# Fitting a nanobody to an aromatic patch on a plant hydrolase

A surface of aromatic rings, prolines and exposed backbone poses an awkward chemical problem. Its nonpolar parts offer few directional bonds, while its backbone groups need new hydrogen-bond partners if a binder displaces their water. The site studied here, on an AB hydrolase-1 domain-containing protein from flowering plants (Mesangiospermae), spread these features across loops and helices, with an arginine at one edge.

Target: MVKRKDLATAMNARIVGSGKETIVLAHGFGGDQSVWDKVLPDLAACHRVLLFDWCFSGAVKDPTLYDPVRYSSYDAFVEDLISILDEMKLTSTVFVGHSMSGMIGCIASVRRPDLFGRLVLVGPSPR

Starting nanobody: QVQLVESGGGLVQPGRSLRLSCAASGYDIRDGILAWYRQAPGKQRELVASITPSGRTWYADSVKGRFTISRDNGKNTVYLQMNSLKPEDTAVYYCNVELMGYWGQGTQVTVSS

Backbone model:
């Protein structure tokens, strides 16, 4: 098993804002964390907000992090999410999952209920 | 209703080429990771190639250098160019949007003398 230390750094994880509650924003397949740019200032004004890029994103510098065979199931995404939350020592988060990230959050919350306080599922963006 | 329709399969001799197409409707391919899978008789379905929304591609070792995945966002269509075909490439080929449960019906490719 390949070591996945520093996954948060590799997936461009960052926390902005301050507050009692941590909100985790997980982008869908069609983008990167910049999809949240318009809402981030308002959220960060009152909350700690965690953003990151999934390893398939063009914004992730190391393309070898994305192995499509491993990521042909939700499990690999769930493992990455749990790893980031553990690395950053976050618990009882409000997870906001866009599109497929909603399902990832649901699966992760069953495996690690300590990491998730609430789940918010957001459908596809209008085009 | 999301539909993926594969086309371009057929019977060809070893060494020849085919181009598979996957036309999507009801789903904007810009939003997903698109993949081609294949399944030979008596074998498990395997990932052949994939392409991300940003244009990153991946290929199974067995097809690397011979197959090329591409997309045309304007036509909402994904392609698989298959060159230097071998009998081992014989399979039903499926177009897929990863993790969304959208699959085509498949198109048969048979490579035989």
């Amino acid at each position: 098993m390949v070591k996945r230390k520093d996954l948060a750094t590799a997936m461009n994880a960052r926390i902005v804002g301050s507050g009692k509650e941590t909100i985790v924003l997980a982008h869908g397949f069609g983008g990167d964390q910049s999809v949240w740019d318009k809402v981030l200032p308002d959220l960060a004004a009152c909350h700690r907000v965690l953003l990151f890029d999934w390893c398939f994103s063009g914004a992730v510098k190391d393309p070898t992090l994305y192995d499509p065979v491993r990521y042909s199931s939700y499990d690999a995404f769930v493992e990455d999410l749990i790893s980031i939350l553990d690395e950053m020592k976050l618990t009882s988060t409000v997870f906001v999952g866009h599109s497929m990230s909603g399902m990832i959050g649901c699966i992760a919350s069953v495996r690690r209920p300590d990491l998730f306080g609430r789940l918010v599922l957001v459908g596809p963006s209008p085009r | 209703q999301v539909q993926l329709v594969e086309s371009g399969g057929g019977l060809v001799q070893p060494g020849r080429s085919l181009r598979l197409s996957c036309a999507a409707s009801g789903y904007d391919i810009r939003d997903g990771i698109l993949a081609w899978y294949r399944q030979a008789p008596g074998k498990q379905r395997e990932l052949v190639a994939s392409i991300t929304p940003s244009g990153r591609t991946w290929y199974a070792d067995s097809v690397k250098g011979r197959f090329t995945i591409s997309r045309d966002n304007g036509k909402n269509t994904v392609y698989l160019q298959m060159n230097s075909l071998k009998p081992e490439d014989t399979a039903v080929y499926y177009c897929n949007v990863e993790l969304m449960g959208y699959w085509g019906q498949g198109t048969q490719v048979t490579v035989s003398s």

The structures and effects on binding all came from a prediction model, so they are plausible estimates rather than measurements. Numbering is sequential along each chain, not by an antibody scheme. Every mutation was in the binder, and each trial was built on and compared with the running best.

In the starting model, the binder's CDR1 loop placed I33 against target F29, F56 and Y66, and its D28 and D31 formed salt bridges with target R127. CDR2 lay along the target loop from S57 to V69. In CDR3, L99 nestled among target F29, S72, S73, Y74 and F77.

## The polar rim and CDR3

Trial 1 made D31G/S54A/E98D. Binder D31 had paired with target R127, while S54 grazed target G58 and E98 grazed target F29 and S72. Predicted affinity fell. G31 traded the salt bridge for a backbone hydrogen bond with target G30, and D98 packed on target F29 and took over binder L99's hydrogen bond to target Y74. These exchanges may have been unfavorable, but no single mutation could be blamed.

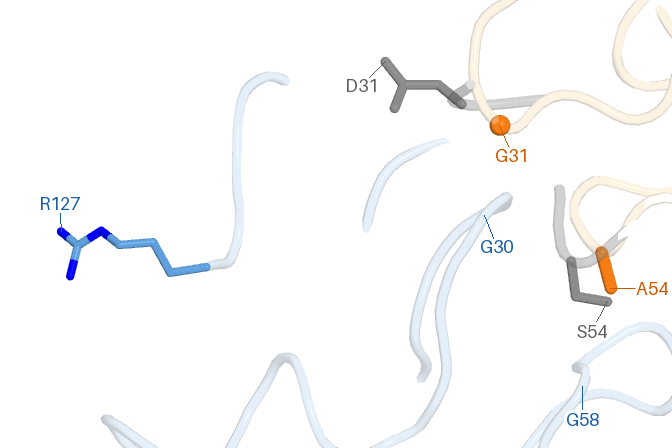
D31G and S54A near target G30, G58 and R127, with old side chains in gray, new ones in orange and target residues in blue. In every panel, a dashed line is a polar contact in that particular model; the text goes by what most predictions agree on, which may be fewer bonds.

Trial 2 tested E98T alone, replacing the glutamate that skimmed target F29 and S72. Predicted affinity rose, and this became the running best. T98 only brushed target Y71, so the benefit plausibly came from removing a charge beside a largely nonpolar surface. The binder's salt bridges to target R127 were also absent from this model, suggesting that they were dispensable.

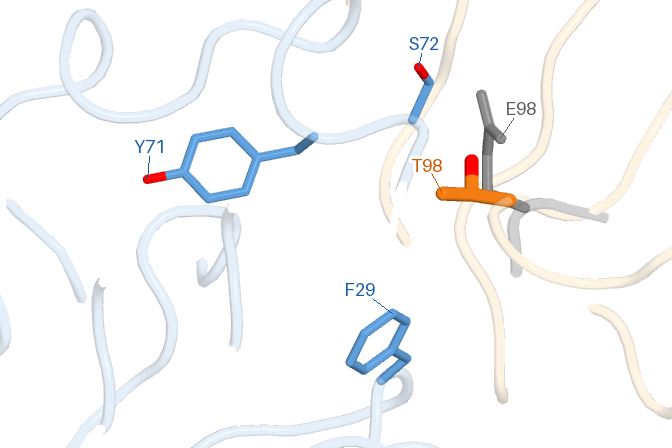
E98T with target F29, Y71 and S72.

Trial 3 combined G26D/S54A/L99F. Binder G26 had no consistent contact and S54 grazed target G58, but L99 now lay against target F29, S73, Y74, F77 and M100. The variant was expected to be a much weaker binder. D26 scarcely reached target R127, and F99 touched target S72 instead of M100. A rigid ring may have suited this hollow less well than leucine, though it was not tested alone.

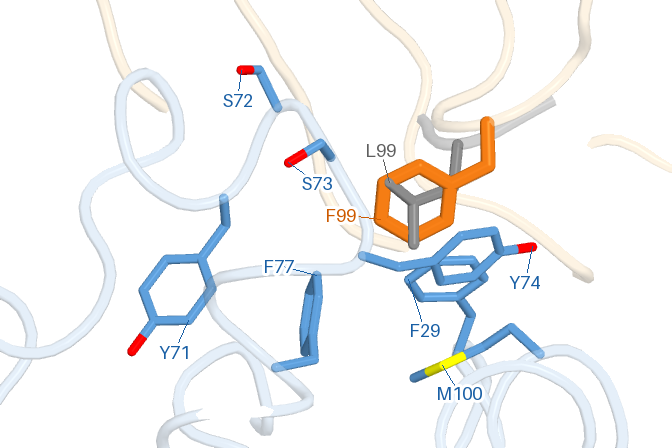
L99F among target F29, Y74, F77, M100 and their neighbors.

Trial 4 introduced D31P/T52S/T98K at lightly engaged positions: D31 near target F29 and G30, T52 near target F56 and Y66, and T98 near target Y71. Predicted affinity dropped steeply, and the model could not place the binder reliably. Proline may have distorted CDR1, or lysine may have restored an unwelcome charge at position 98.

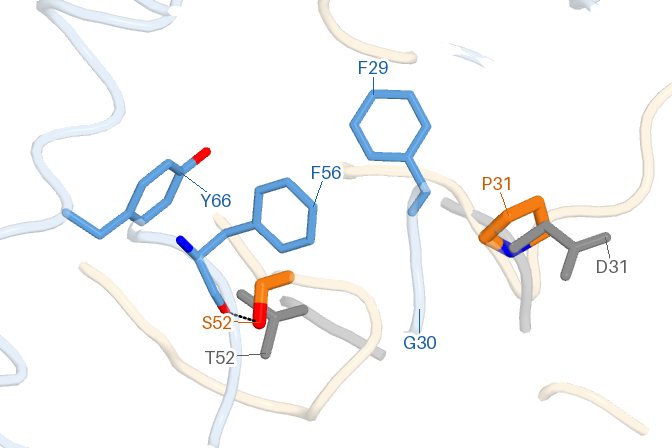
D31P and T52S beside target F29, G30, F56 and Y66.

## The proline-valine edge and the central hollow

Trial 5 made W58Y, where the binder's tryptophan rested on target P68 and V69. Predicted affinity was essentially unchanged, and the running best stayed. Tyrosine kept only the P68 contact. Aromatic faces pack well against proline rings, and the smaller one apparently sufficed.

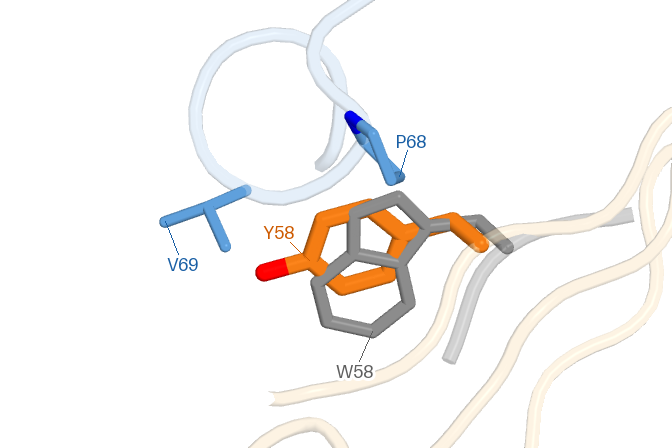
W58Y against target P68 and V69.

Trial 6 paired R30P/L99I, altering an arginine that brushed target G30 and the leucine in the hollow around target Y74 and F77. The pair was predicted to impair binding severely. Like phenylalanine before it, I99 touched target S72 and lost target M100. Isoleucine branches closer to the backbone than leucine and may have filled the space differently, although the CDR1 proline could also have been responsible.

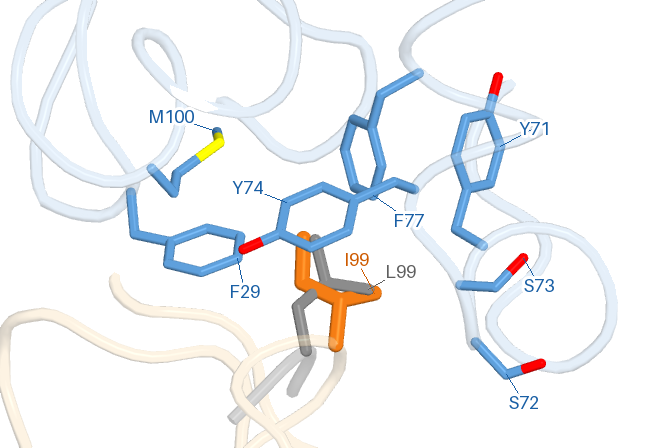
L99I among target F29, S72, Y74, F77, M100 and their neighbors.

In trial 7, D28T/T98P replaced residues that lightly touched target R127 and Y71, respectively. The complex was predicted to be strongly destabilized. T28 had no lasting contact, P98 packed on target S72, and binder I33 lost its hold on target F56. Proline restricts the backbone and cannot donate a hydrogen bond, so it may have shifted CDR3 and the packing around it.

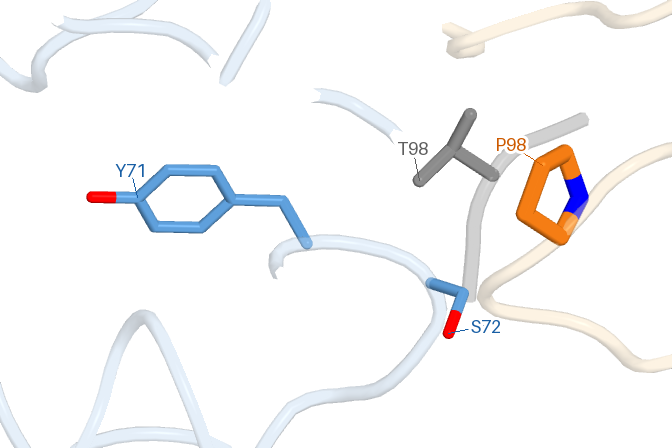
T98P near target Y71 and S72.

Trial 8 made W58Y/M100I/G101D. Binder W58 covered target P68 and V69, binder M100 met the target's own M100, and G101 had no regular partner. This set was predicted to stabilize the complex, and all three mutations were carried forward. Y58 rested on target P68, I100 kept the methionine contact, and D101 stayed clear of the target. Since W58Y alone had been neutral, the gain probably involved the CDR3 changes, but the contacts did not explain it.

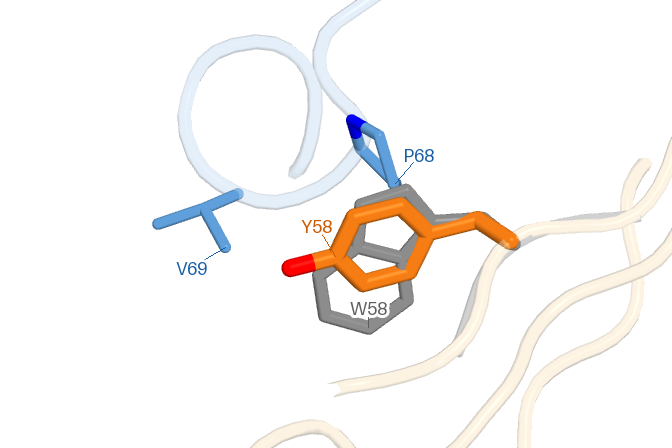
W58Y beside target P68 and V69.

## The aromatic cluster

Trial 9 applied I33Y/T52Y. Binder I33 sat against target F29, F56 and Y66, and T52 skimmed the latter two. A far weaker binder was predicted, with no dependable docking arrangement. Two added rings may have overcrowded a space already lined with aromatic side chains.

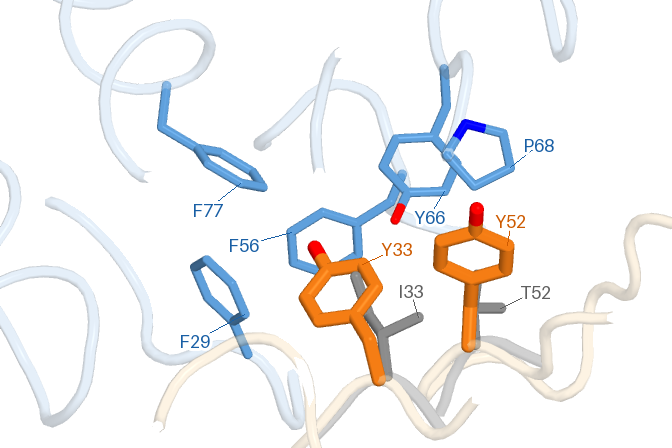
I33Y and T52Y laid onto the earlier design's pose, with target F29, F56, Y66, P68 and F77.

Trial 10 made I33V/S50Y/L99V, changing I33 in the aromatic cluster, L99 in the hollow, and S50 at the fringe of target P68. Predicted affinity fell sharply, and the binder's position became uncertain. Shortening both aliphatic side chains could have left gaps, while the bulky Y50 could have held the surfaces apart.

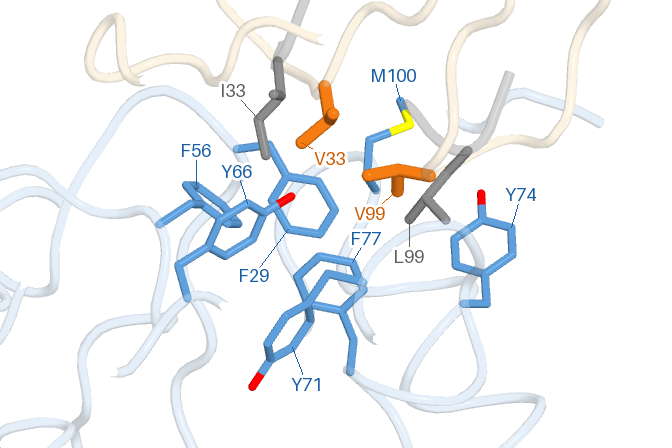
L99V and I33V with target F29, F56, Y66, Y74, F77 and nearby residues.

Trial 11 tried I33F/P53A/I100E. Binder I33 occupied the cluster, P53 lay on target G30, and I100 lay on target M100. The mutations were predicted to destabilize the complex greatly. F33 and A53 kept their predecessors' partners, but E100 only grazed target P126, and binder L99 also lost target M100. A carboxylate is a poor partner for methionine, which may account for part of the loss.

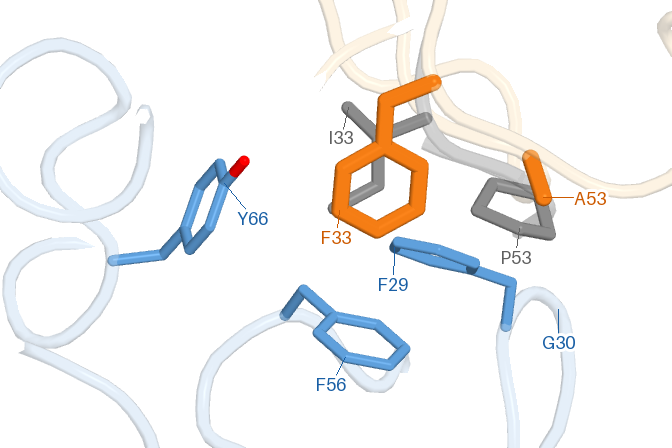
I33F and P53A against target F29, G30, F56 and Y66.

Trial 12 combined S54N/T98P/I100E. Binder S54 lightly touched target F56 and G58, T98 skirted target Y66, Y71 and M100, and I100 packed on that methionine. Predicted binding was badly impaired, and no reliable pose emerged. T98P and I100E had each appeared in an unfavorable set before, so little could be inferred about S54N.

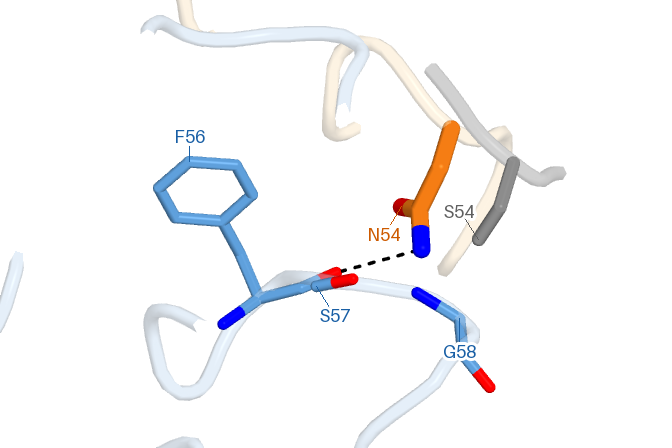
S54N near target F56, S57 and G58.

## CDR2 and the exposed backbone

Trial 13 made R30L/P53M/L99P. Binder R30 brushed target G30, P53 packed against it, and L99 filled the hollow. Predicted affinity plunged, leaving no trustworthy pose. Proline at 99 would both shorten the side chain and constrain CDR3, a plausible cause among three simultaneous changes.

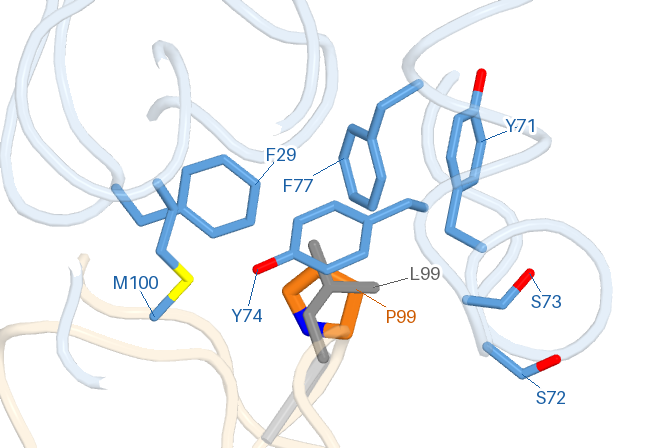
L99P with target F29, Y74, F77, M100 and their neighbors.

Trial 14 introduced D31N/R56Y. Binder D31 grazed target F29 and G30, whereas R56 hydrogen-bonded to the backbone of target S57, G58 and V60 and packed on G58 and P63. The result was expected to bind much more weakly. N31 kept the same light contacts, and Y56 packed on target P63 and Y66 without the hydrogen bonds. Arginine can donate to several backbone carbonyls at once, and tyrosine probably could not replace that function.

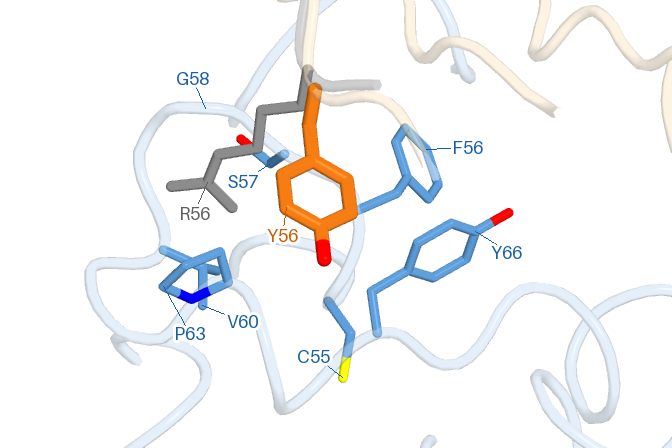
R56Y along target S57, G58, V60, P63 and Y66.

Trial 15 isolated P53L, at the proline lying on target G30. This one mutation was predicted to impair binding heavily. L53 still touched that glycine, and binder R56 gained a hydrogen bond to the target C55 backbone, but binder I100 lost target M100. Proline's compact ring may have preset the shape of CDR2, which would also fit the poor predictions for the sets containing alanine or methionine here.

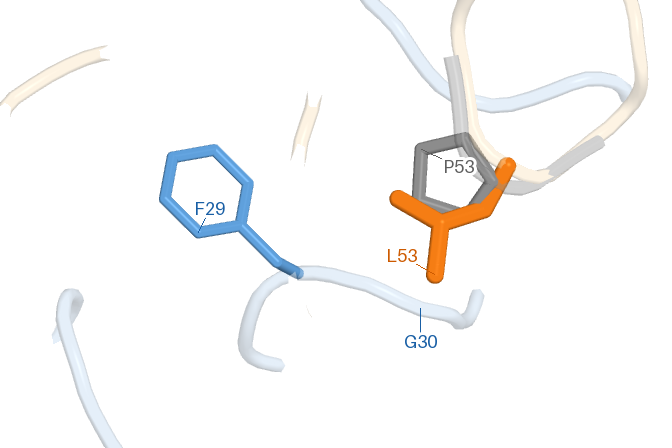
P53L beside target F29 and G30.

## Where CDR1 and CDR2 meet

Trial 16 paired D31E/I33F, at the aspartate skimming target F29 and G30 and the isoleucine in the aromatic cluster. Predicted affinity fell a long way. E31 packed on target F29 and hydrogen-bonded to target S99, and F33 additionally reached target F77. However, binder P53 left target G30 and binder L99 lost target M100. The larger side chains seemed to win contacts by displacing others.

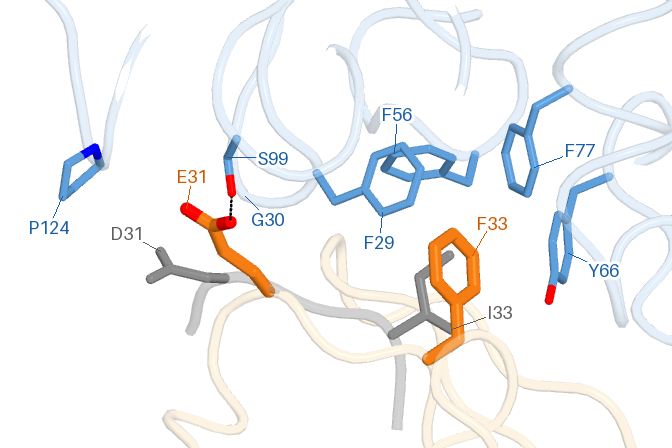
D31E and I33F with target F29, F56, Y66, F77, S99 and nearby residues.

Trial 17 made D31E/S50T/P53L. Binder D31 lightly touched target F29 and G30, S50 grazed target P68, and P53 rested on target G30. The complex was predicted to be far less stable. T50 packed on target P68, E31 remained peripheral near target S125, and L53 stayed on target G30. P53L had caused a large predicted loss alone, and its companions evidently did not rescue it.

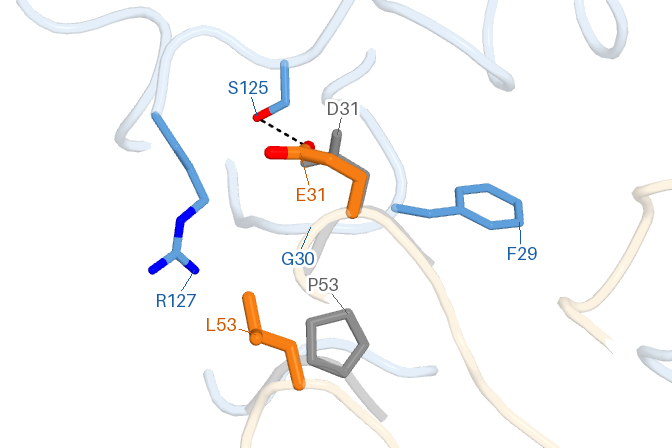
D31E and P53L near target F29, G30, S125 and R127.

Trial 18 tested R30K/T52V, where R30 just reached target G30 and T52 just reached target F56 and Y66. The variant was expected to be a stronger binder and became the running best. K30 remained marginal, while V52 packed on both rings. Binder V2 gained packing and a backbone hydrogen bond with target R127, Y27 met target P126, and R56 lost its bond to target S57. Valine replaces threonine's hydroxyl with a methyl of similar size, which likely suited the aromatic surroundings, though R30K may have contributed.

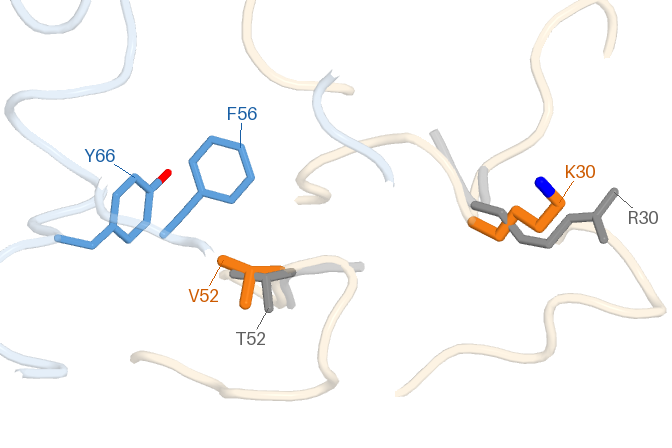
T52V and R30K, with target F56 and Y66.

Trial 19 made D31G/I33L/S54D. Binder D31 now shared a backbone hydrogen bond with target G30, I33 occupied the cluster, and S54 grazed target F56 and G58. Predicted affinity dropped drastically, and the model settled on no convincing pose. Glycine's flexibility, leucine's different branching or a new charge near backbone carbonyls could each have contributed.

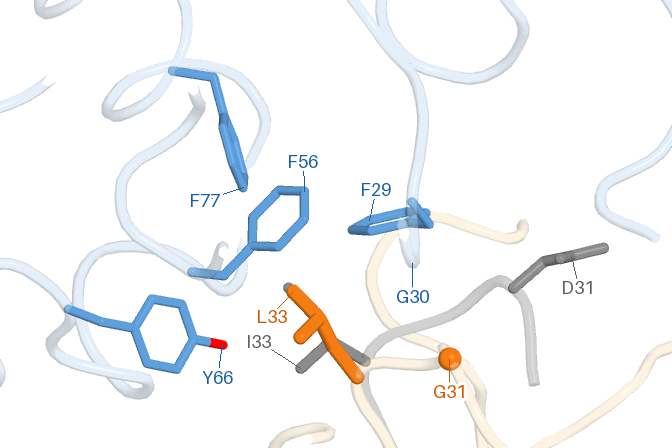
I33L and D31G with target F29, G30, F56, Y66 and F77.

## What the site asks of a binder

The best design overall came from trial 18 and carried R30K/T52V/W58Y/E98T/M100I/G101D. It was predicted to bind far more strongly than the starting nanobody, through a confidently modelled interface.

Final nanobody: QVQLVESGGGLVQPGRSLRLSCAASGYDIKDGILAWYRQAPGKQRELVASIVPSGRTYYADSVKGRFTISRDNGKNTVYLQMNSLKPEDTAVYYCNVTLIDYWGQGTQVTVSS

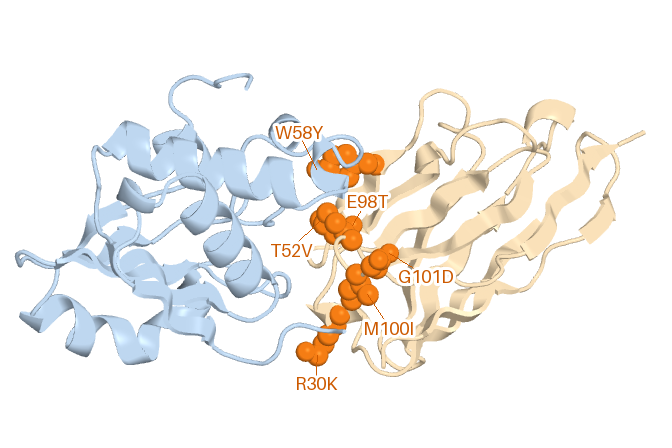
The whole final complex, with the target in pale blue, the binder in pale orange and side chains that differ from the start as orange spheres.

The predictions favored closely fitting aliphatic side chains against the target's rings: binder I33 and V52 against target F29, F56 and Y66, and binder L99 in the hollow around target Y74, F77 and M100. Every variant that altered position 33 or 99 fared much worse, although each carried other mutations too.

Around that core, they favored proline at binder position 53 over target G30, an aromatic ring at 58 over target P68, a small neutral threonine at 98, and a nonpolar residue at 100 against target M100 and P126. Arginine remained the preferred residue at 56, though the final model showed it only packing on target P63, whose backbone was hydrogen-bonded by binder Y58. Binder L47 and S50 completed the packing around target P68, while V2 and Y27 covered the edge at target R127 and P126 without a salt bridge.

The predictions argued against adding rings to the crowded core, placing charges at 98 or 100, introducing prolines into CDR1 or CDR3, and replacing P53. Extra contacts were a poor guide when they came at the expense of the existing fit.